# Designing an antibody Fv against an ABM domain-containing protein

Target, an ABM domain-containing protein from Micrococcales: MPQPDVTVVRVVPQPGRTEAVLAVMREVVPIIHEEDGNLLYTVNVEANGDIWFVEKWASREHADRHGRESSVIPILVERTTHLMQGPPEIHSLVPVPIGGAKGAL

Starting Fv (heavy chain H: and light chain L:, each numbered sequentially): VH: QVQLVESGGGLVKPGGSLRLSCVSSGFTERPKYMSWVRQAPGGGLEWVANIIWYYNIIYYVDSVKGRFTSSRDNTKNSLFLQLNSLRAEDTGIYYCTRTNNYRLNWGQGTLVTVSS VL: DVVLTQSPLSLPVILGQPASISCRSSQSLLRSNGNTYLNWFQQRPGQSPRRLIYKVSNRDSGVPERFSGSGSGTDFTLEISRVEAEDVGIYYCMQGLAMPSTFGQGTKVEIK

Co-folded model of the target and the binder:
């Protein structure tokens, strides 16, 4: 069986711009949830205003296809790049489920 | 062992074009970032293009915007840089680089000379 | 663009002696995540550059302990505790905070 992919992305908005980024994410995340192989796509805000995305995909190929081909990516680039201090930090992870359901993302 | 190999450099007149290639081999993980870096005669280094691999987002230095375009072919493990409207100040050695979480790899470079 | 200014641009050294290179940034390289995105690169004669130090003070894999980095905000230093013959070359600082990434002008290290 293909191993699920876990991708964690951190973005750092310009000072005072976190809510503007979230507004764009509220529009596009439901579209991402309908993409083939998306198992989880969550948006989390750190106290300093940084935004963390925790993503789970059915396989690494599904995650790669999302990043490469998703219709959402050009929209995100156009509408959010000017709101950021720099590029996203992206971590492609291999899940290591430990225990039962509570050890699996 | 991992390897990056650039090719496609050469001598070209101002206003001309070249297409550079960077072929990756031996890597077991996809990159986080790839880039094109050039080195002028005399030693200065300049990031020409930074590629955020996951999203295929490309940042260019202002001096090349509209003239240079980077692209890729994942089936051939290849990154490309199309150099258009070349100027004398574009002369230099062009390197590709590849980053994963902890390593930054450089190719050997390919020489681009823009001269009348 | 973020401008990095290195000093000195030429550094004659004596084997076995310490050497120090400074880099100053036109703006803070501290990101709100607590990381400072200043790196150091070495280019030996006839070779491609290689990274020595990332995030101010972290040595890359295989980099000898005689190399160390320090600094904060806008001011950074690369130190070589005891220069060896293989340390001849050009050293660059580089910032990875703002796009496009930028390098300092380079410091040429050569044996007296």
């Amino acid at each position: 069986m293909p191993q699920p992919d876990v991708t964690v992305v951190r973005v750092v908005p310009q000072p005072g711009r976190t809510e503007a980024v979230l507004a764009v994410m509220r529009e596009v995340v439901p579209i991402i949830h309908e993409e083939d192989g998306n198992l989880l796509y969550t948006v989390n805000v750190e106290a300093n205003g940084d935004i963390w995305f925790v993503e789970k995909w059915a396989s690494r190929e599904h995650a790669d296809r999302h990043g490469r081909e998703s219709s959402v990516i050009p929209i995100l680039v156009e509408r959010t790049t000017h709101l950021m201090q720099g590029p996203p930090e992206i971590h492609s992870l291999v899940p290591v489920p430990i225990g039962g359901a509570k050890g699996a993302l | 062992q991992v390897q990056l190999v650039e090719s496609g450099g050469g001598l070209v007149k101002p206003g001309g074009s070249l297409r550079l290639s960077c072929v990756s081999s031996g890597f077991t993980e996809r990159p986080k970032y790839m880039s094109w870096v050039r080195q002028a005669p005399g030693g200065g280094l300049e990031w020409v293009a930074n590629i955020i691999w996951y999203y295929n987002i490309i940042y260019y230095v202002d001096s090349v915007k509209g003239r240079f375009t980077s692209s890729r072919d994942n089936t051939k493990n290849s990154l490309f840089l199309q150099l258009n409207s070349l100027r004398a100040e574009d002369t230099g050695i062009y390197y590709c680089t590849r980053t994963n979480n902890y390593r930054l790899n450089w190719g050997q470079g390919t020489l681009v000379t823009v001269s009348s | 663009d973020v401008v990095l200014t290195q000093s000195p641009l030429s550094l004659p050294v004596i084997l076995g002696q310490p050497a120090s290179i400074s880099c100053r940034s036109s703006q803070s390289l501290l990101r709100s995540n607590g990381n400072t995105y200043l790196n150091w690169f070495q280019q030996r004669p006839g070779q491609s550059p290689r990274r020595l130090i990332y995030k101010v003070s972290n040595r890359d894999s295989g980099v000898p302990e005689r190399f160390s980095g320090s600094g904060s905000g806008t001011d950074f230093t690369l130190e070589i505790s005891r220069v060896e013959a293989e340390d001849v070359g050009i050293y660059y600082c580089m910032q990875g905070l703002a796009m496009p990434s930028t390098f300092g002008q380079g410091t040429k290290v050569e044996i007296k």

All structures and binding effects described here are inferred by computation rather than observed.

## The CDR-H2 loop

True or false: H:p.Tyr54Phe + H:p.Ile57Trp would cost the binder some predicted binding.

Prediction: True, binding is lost. These CDR-H2 mutations remove a hydroxyl and add a bulky ring. Neither the starting design nor the variant settles reliably on the target, so contacts cannot explain the difference. The starting design remains the parent sequence.

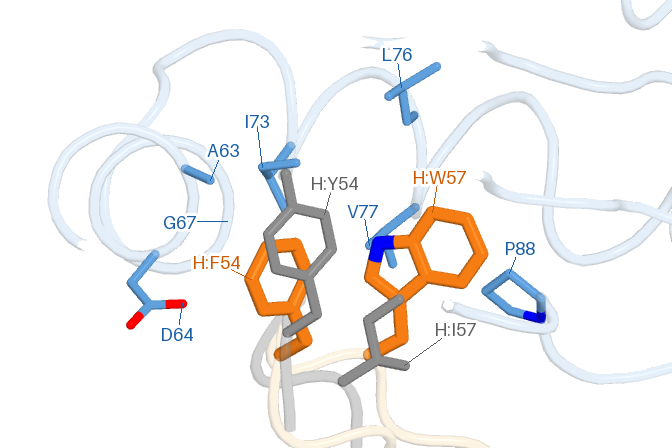
H:p.Tyr54Phe + H:p.Ile57Trp near target Asp64, Gly67 and Ile73, with old side chains gray, new ones orange and target residues blue. Here and below, any dashes link polar atoms that lie close in one sampled model; some don't hold up in repeat predictions, and the text doesn't count them.

How does modelled binding shift, if at all, with H:p.Ile52Leu + H:p.Tyr54Lys?

Prediction: It shifts upward. A credible binding position now emerges, with H:Leu52 against target Pro88 and Ile90, and H:Lys54 also against Ile90. Leucine and the hydrocarbon stem of lysine plausibly suit this nonpolar patch, though their contributions cannot be separated. Both mutations enter the parent sequence.

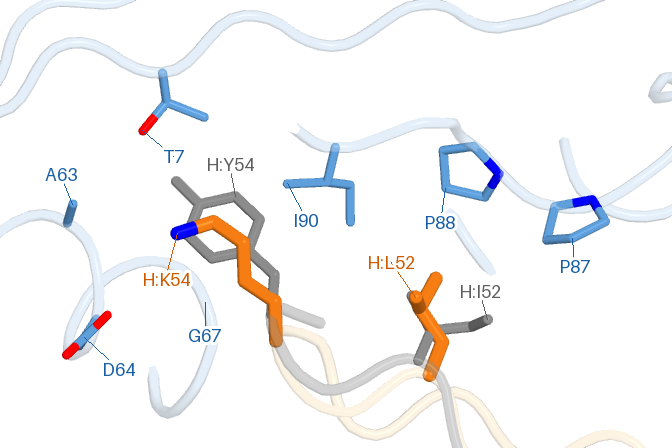
H:p.Ile52Leu + H:p.Tyr54Lys near target Pro87, Pro88 and Ile90.

## Around the target's Pro87 loop and the adjoining strand

True or false: L:p.Met99Trp would boost the binder's predicted affinity.

Prediction: False; affinity falls sharply. In CDR-L3, L:Met99 rests on target Pro87, whereas the variant has no dependable placement. The rigid double ring may be too large for the space methionine occupies. Methionine stays.

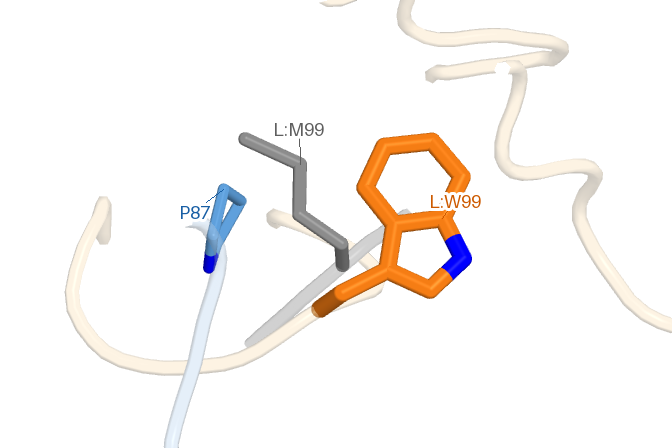
L:p.Met99Trp beside target Pro87.

Does H:p.Lys32Glu + H:p.Ile58Pro reduce the computed affinity?

Prediction: Yes, it reduces it. H:Lys32 in CDR-H1 only grazes target Ile90, and H:Ile58 in CDR-H2 makes no lasting contact, yet the variant cannot be placed with confidence. Either the charge reversal or proline's constraint on the backbone could be responsible. Neither mutation is kept.

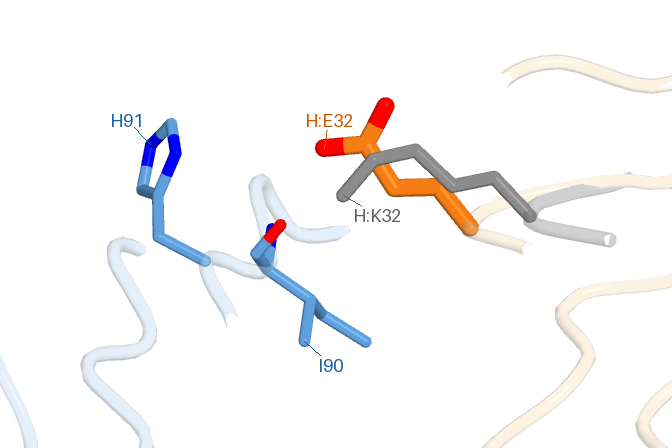
H:p.Lys32Glu near target Ile90 and His91.

True or false: L:p.Arg31Tyr would cost the binder some predicted binding.

Prediction: True, much binding is lost. L:Arg31 in CDR-L1 lies against target Val12 and forms a salt bridge with target Glu89. With tyrosine, the binding position becomes uncertain, perhaps because a stiff, neutral ring replaces a flexible, charged chain. Arginine stays.

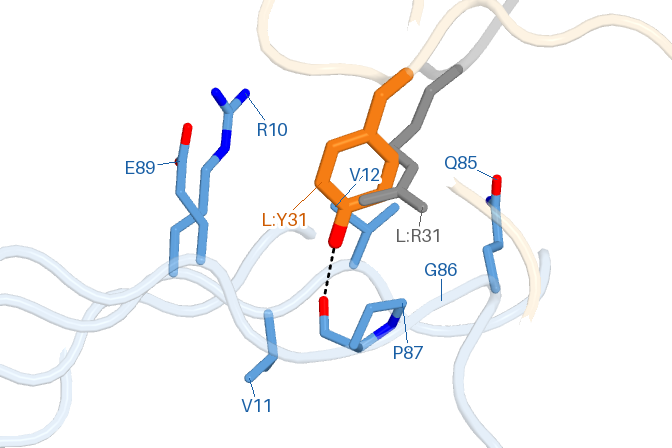
L:p.Arg31Tyr near target Arg10, Val12 and Glu89.

What happens to modelled binding with H:p.Tyr55Phe + L:p.Arg31Lys?

Prediction: It shifts steeply downward. H:Tyr55 in CDR-H2 spans target Gly67 and Ile73, both helical, and strand residue Ile90, while L:Arg31 meets target Val12 and Glu89. Although the mutations preserve the ring and the positive charge, no reliable complex remains. This pair alone cannot show which matters, and the parent sequence stands.

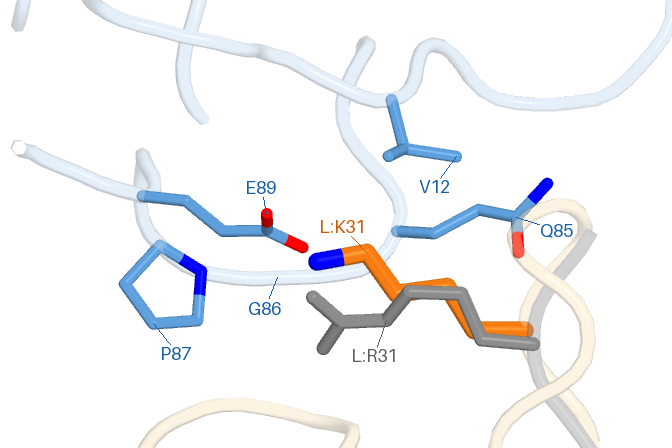
L:p.Arg31Lys near target Val12, Pro87 and Glu89.

True or false: L:p.Pro100Ile would boost the binder's predicted affinity.

Prediction: False; affinity stays about level. Neither residue at this CDR-L3 position steadily touches the target. Neighboring L:Met99 gains contact with target Gly86, while L:Arg31 loses its salt bridge to target Glu89, changes that may offset each other. The parent sequence keeps proline.

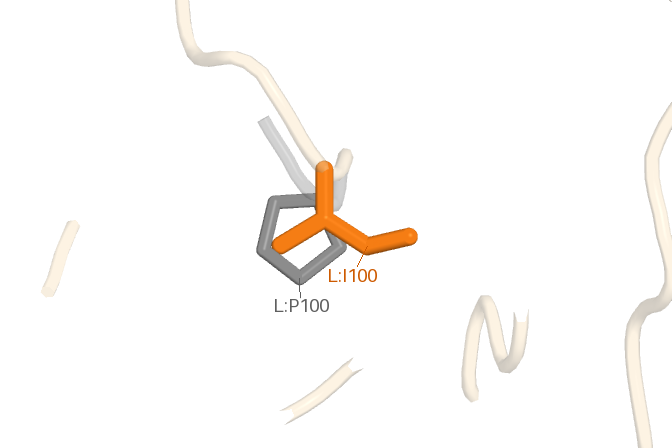
L:p.Pro100Ile, with no target residue close enough to draw.

## CDR-H2 and its neighboring loops

Does H:p.Tyr55Phe alone reduce the computed affinity?

Prediction: Yes, it reduces it greatly. Tyrosine covers target Gly67, Ile73 and Ile90, and removing just its hydroxyl leaves the binder without a convincing placement. The hydroxyl seems to matter, though these packing contacts do not reveal why. This mutation could also account for the earlier loss alongside L:p.Arg31Lys. Tyrosine stays.

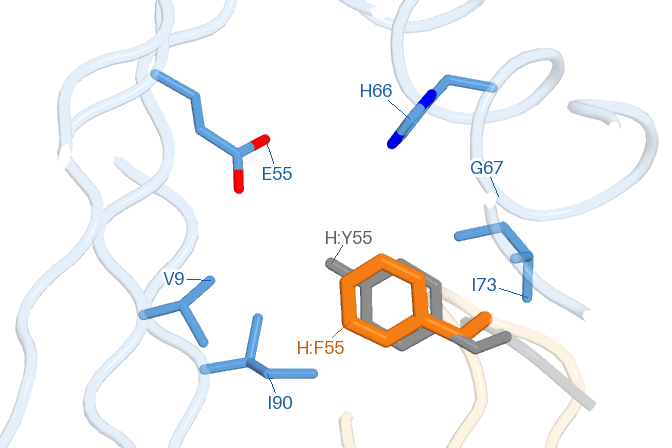
H:p.Tyr55Phe near target Glu55, Gly67, Ile73 and Ile90.

True or false: H:p.Met34Leu would cost the binder some predicted binding.

Prediction: False; it gains binding. Neither side chain at this CDR-H1 position makes steady contact with the target, so the interface offers no explanation. Leucine might support the loop better from within the antibody. The mutation joins the parent sequence.

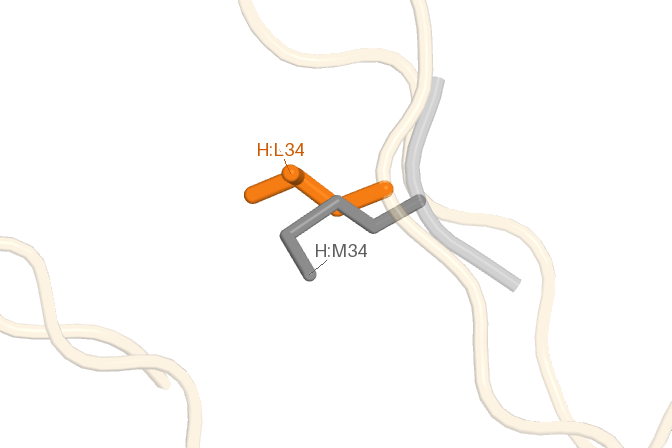
H:p.Met34Leu, with no target residue near enough to show.

Which way, if any, does modelled binding move with H:p.Tyr55Glu + L:p.Arg31Asn?

Prediction: It moves far downward. The parent's contacts from H:Tyr55 to target Gly67, Ile73 and Ile90, and from L:Arg31 to target Val12 and Glu89, give way to an uncertain placement. Glutamate probably suits the largely nonpolar patch poorly, and asparagine cannot form a salt bridge, but neither effect is isolated. Both mutations are dropped.

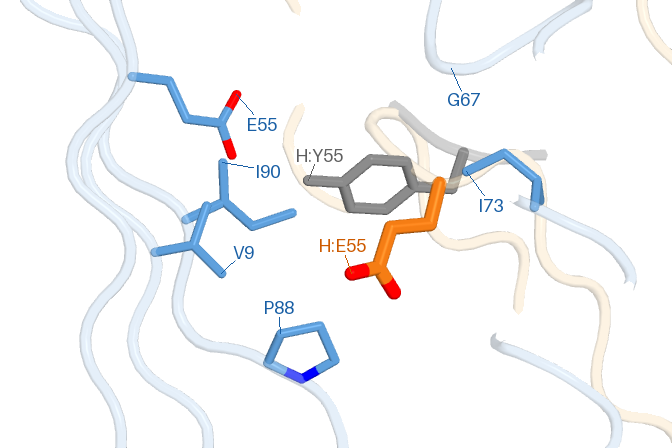
H:p.Tyr55Glu near target Glu55, Ile73 and Ile90.

## CDR-L3 and CDR-H1

True or false: L:p.Met99Phe + L:p.Pro100Ile would boost the binder's predicted affinity.

Prediction: True, affinity goes up. Where methionine touches only target Pro87, L:Phe99 also reaches Thr81, Met84 and Gly86; L:Ile100 still makes no steady contact. Elsewhere, H:Ile57 meets target Ile73 and L:Asn33 meets target Arg10, while the salt bridge from L:Arg31 to target Glu89 disappears.

Since L:p.Pro100Ile alone changed little in an earlier parent, phenylalanine is the likelier contributor. Its single ring may fill a space that tryptophan overcrowds. Both mutations enter the parent sequence.

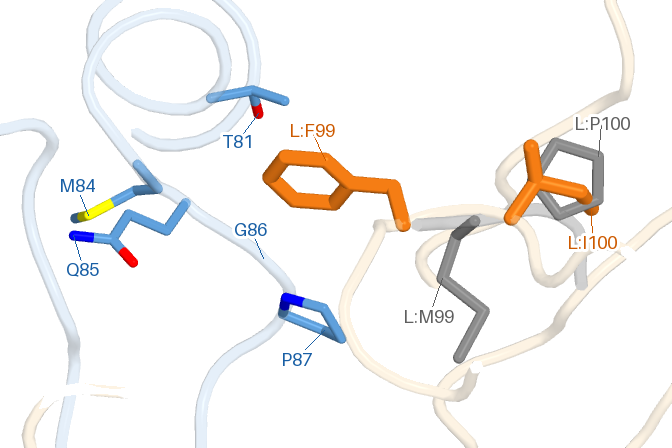
L:p.Met99Phe + L:p.Pro100Ile near target Thr81, Met84, Gly86 and Pro87.

Does H:p.Tyr33Leu + L:p.Phe99Val reduce the computed affinity?

Prediction: Yes, it reduces it. In CDR-H1, H:Leu33 loses tyrosine's contact with target Pro87. L:Val99 keeps target Gly86 and Pro87 but misses Thr81 and Met84, and L:Asn33 stops packing against target Arg10. H:Lys54 gains a salt bridge to target Asp5, plus a hydrogen bond and packing with Thr7, but these apparently cannot make up for the smaller side chains. The parent sequence stands.

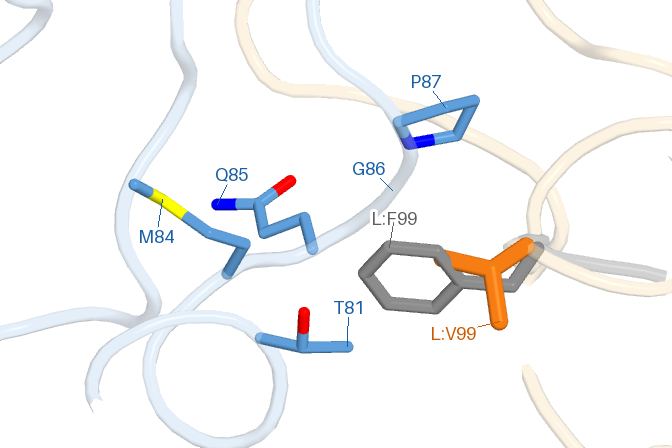
L:p.Phe99Val near target Thr81, Met84, Gly86 and Pro87.

True or false: H:p.Tyr33Met + H:p.Leu104Asp would cost the binder some predicted binding.

Prediction: False; binding is roughly retained. H:Met33 lies against target Pro87 as tyrosine does, suggesting that reach matters more here than a ring. Position H:104, in CDR-H3, has no steady target contact with either residue. With no clear gain, neither mutation is kept.

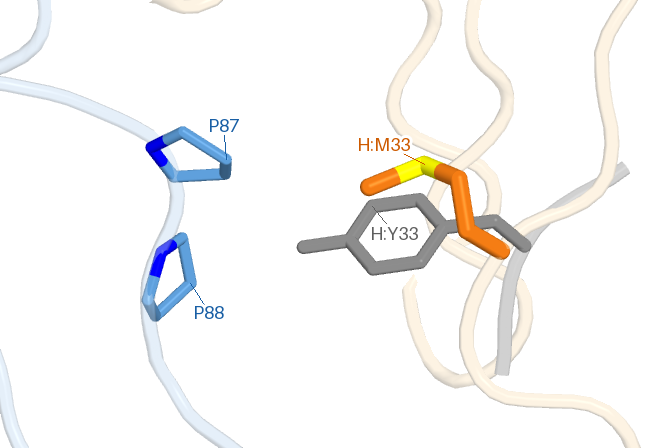
H:p.Tyr33Met beside target Pro87 and Pro88.

## CDR-H2 and CDR-L1

How does modelled binding respond to H:p.Tyr55Asn + L:p.Asn33Tyr?

Prediction: It drops sharply, and the binder's placement becomes unreliable. In the parent, H:Tyr55 covers target Gly67, Ile73 and Ile90, while L:Asn33 in CDR-L1 rests on target Arg10 and hydrogen-bonds to Glu89. Asparagine may be too small for the first site, or tyrosine too bulky for the second. Both mutations are dropped.

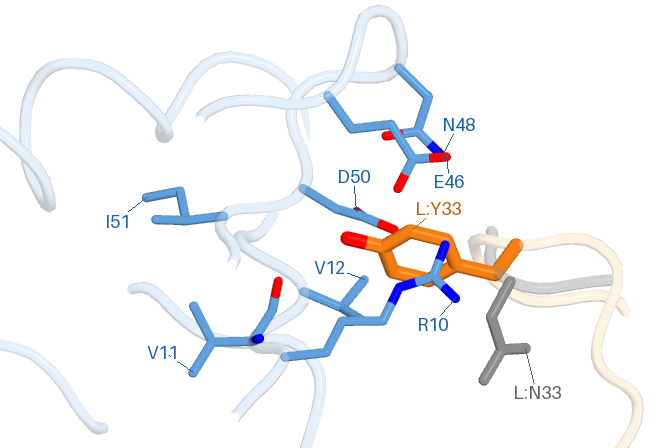
L:p.Asn33Tyr, laid onto the earlier design's pose, near target Arg10, Val12 and Asp50.

True or false: H:p.Tyr55Ile + H:p.Tyr59Phe would boost the binder's predicted affinity.

Prediction: False; affinity goes far down. H:Ile55 still touches target Gly67, Ile73 and Ile90. Also in CDR-H2, H:Phe59 gives up tyrosine's contact with target Pro87 and only brushes Thr81, while H:Leu52 trades target Ile90 for Pro87. Touching the same residues evidently need not mean an equally good fit, although either mutation could cause the loss. Both tyrosines stay.

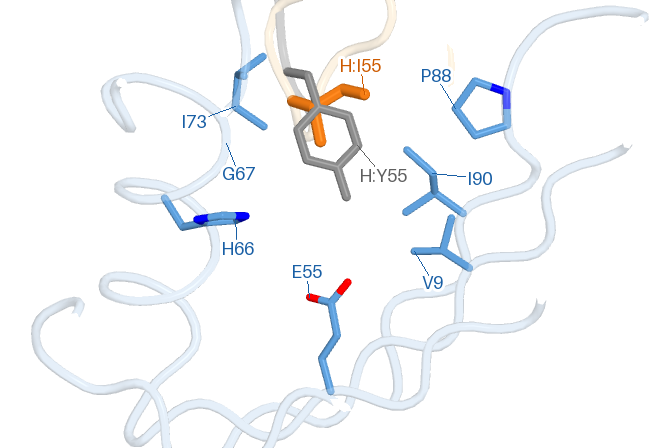
H:p.Tyr55Ile near target Gly67, Ile73 and Ile90.

Does H:p.Tyr59Phe + L:p.Ser32Tyr reduce the computed affinity?

Prediction: Yes, by a large margin. H:Phe59 again leaves target Pro87 for Thr81. In CDR-L1, the hydrogen bond from L:Ser32 to target Asp50 gives way to tyrosine packing against target Pro15. H:Tyr33 gains a hydrogen bond to the backbone of target Pro88, apparently too little to compensate. Both variants containing H:Phe59 fare much worse, but it is never tested alone. The parent sequence is unchanged.

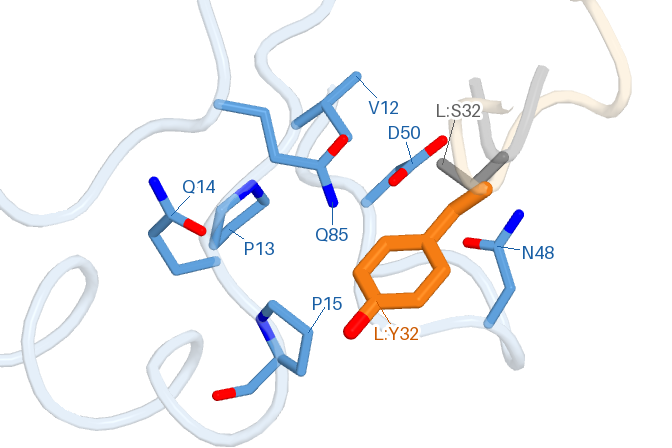
L:p.Ser32Tyr near target Pro15, Asn48 and Asp50.

## The interface as a whole

The best design carries H:p.Met34Leu + H:p.Ile52Leu + H:p.Tyr54Lys + L:p.Met99Phe + L:p.Pro100Ile. It is predicted to bind far better than the starting design, with moderate confidence in the modelled interface.

Final sequence: VH: QVQLVESGGGLVKPGGSLRLSCVSSGFTERPKYLSWVRQAPGGGLEWVANILWKYNIIYYVDSVKGRFTSSRDNTKNSLFLQLNSLRAEDTGIYYCTRTNNYRLNWGQGTLVTVSS VL: DVVLTQSPLSLPVILGQPASISCRSSQSLLRSNGNTYLNWFQQRPGQSPRRLIYKVSNRDSGVPERFSGSGSGTDFTLEISRVEAEDVGIYYCMQGLAFISTFGQGTKVEIK

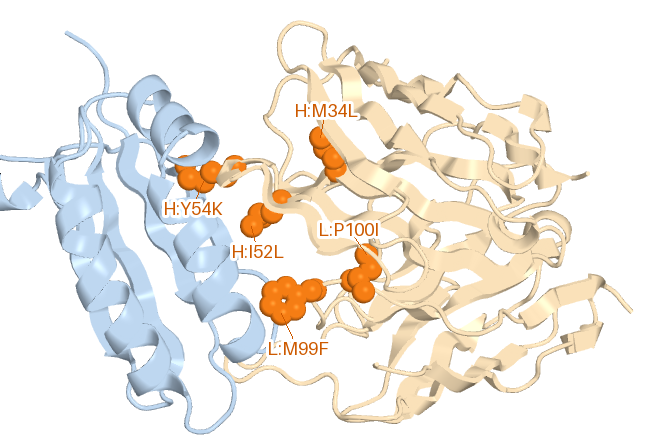
The whole final complex, with the target pale blue, the binder pale orange and side chains that differ from the start as orange spheres.

The predictions favor broad nonpolar coverage of the target from Pro87 to Ile90 and on the nearby helices. H:Leu52 and H:Lys54 meet target Ile90, H:Ile57 meets target Ile73 and Val77, and H:Tyr55 spans target Gly67, Ile73 and Ile90. Target Pro87 is covered by H:Tyr59, by H:Tyr33 (where methionine seems tolerated) and by L:Phe99, whose single ring extends to target Thr81 and Met84. Leucine is preferred at H:34, away from the contact surface.

Around this core, the models favor small polar residues at L:32 and L:33, hydrogen-bonding to target Asp50 and Glu89, and arginine at L:31 against target Val12, though its salt bridge appears dispensable. H:Lys32 hydrogen-bonds to the backbone of target Ile90. H:Arg30 pairs with target Asp64 but also lies close to the like-charged Arg60, and is never varied.

The predictions argue most clearly against replacing H:Tyr55, even with phenylalanine, and against tryptophan at L:99 or tyrosine at L:31. On the weaker evidence of paired mutations, they also disfavor shrinking L:Phe99, removing the hydroxyl of H:Tyr59, or placing bulky rings at L:32 and L:33.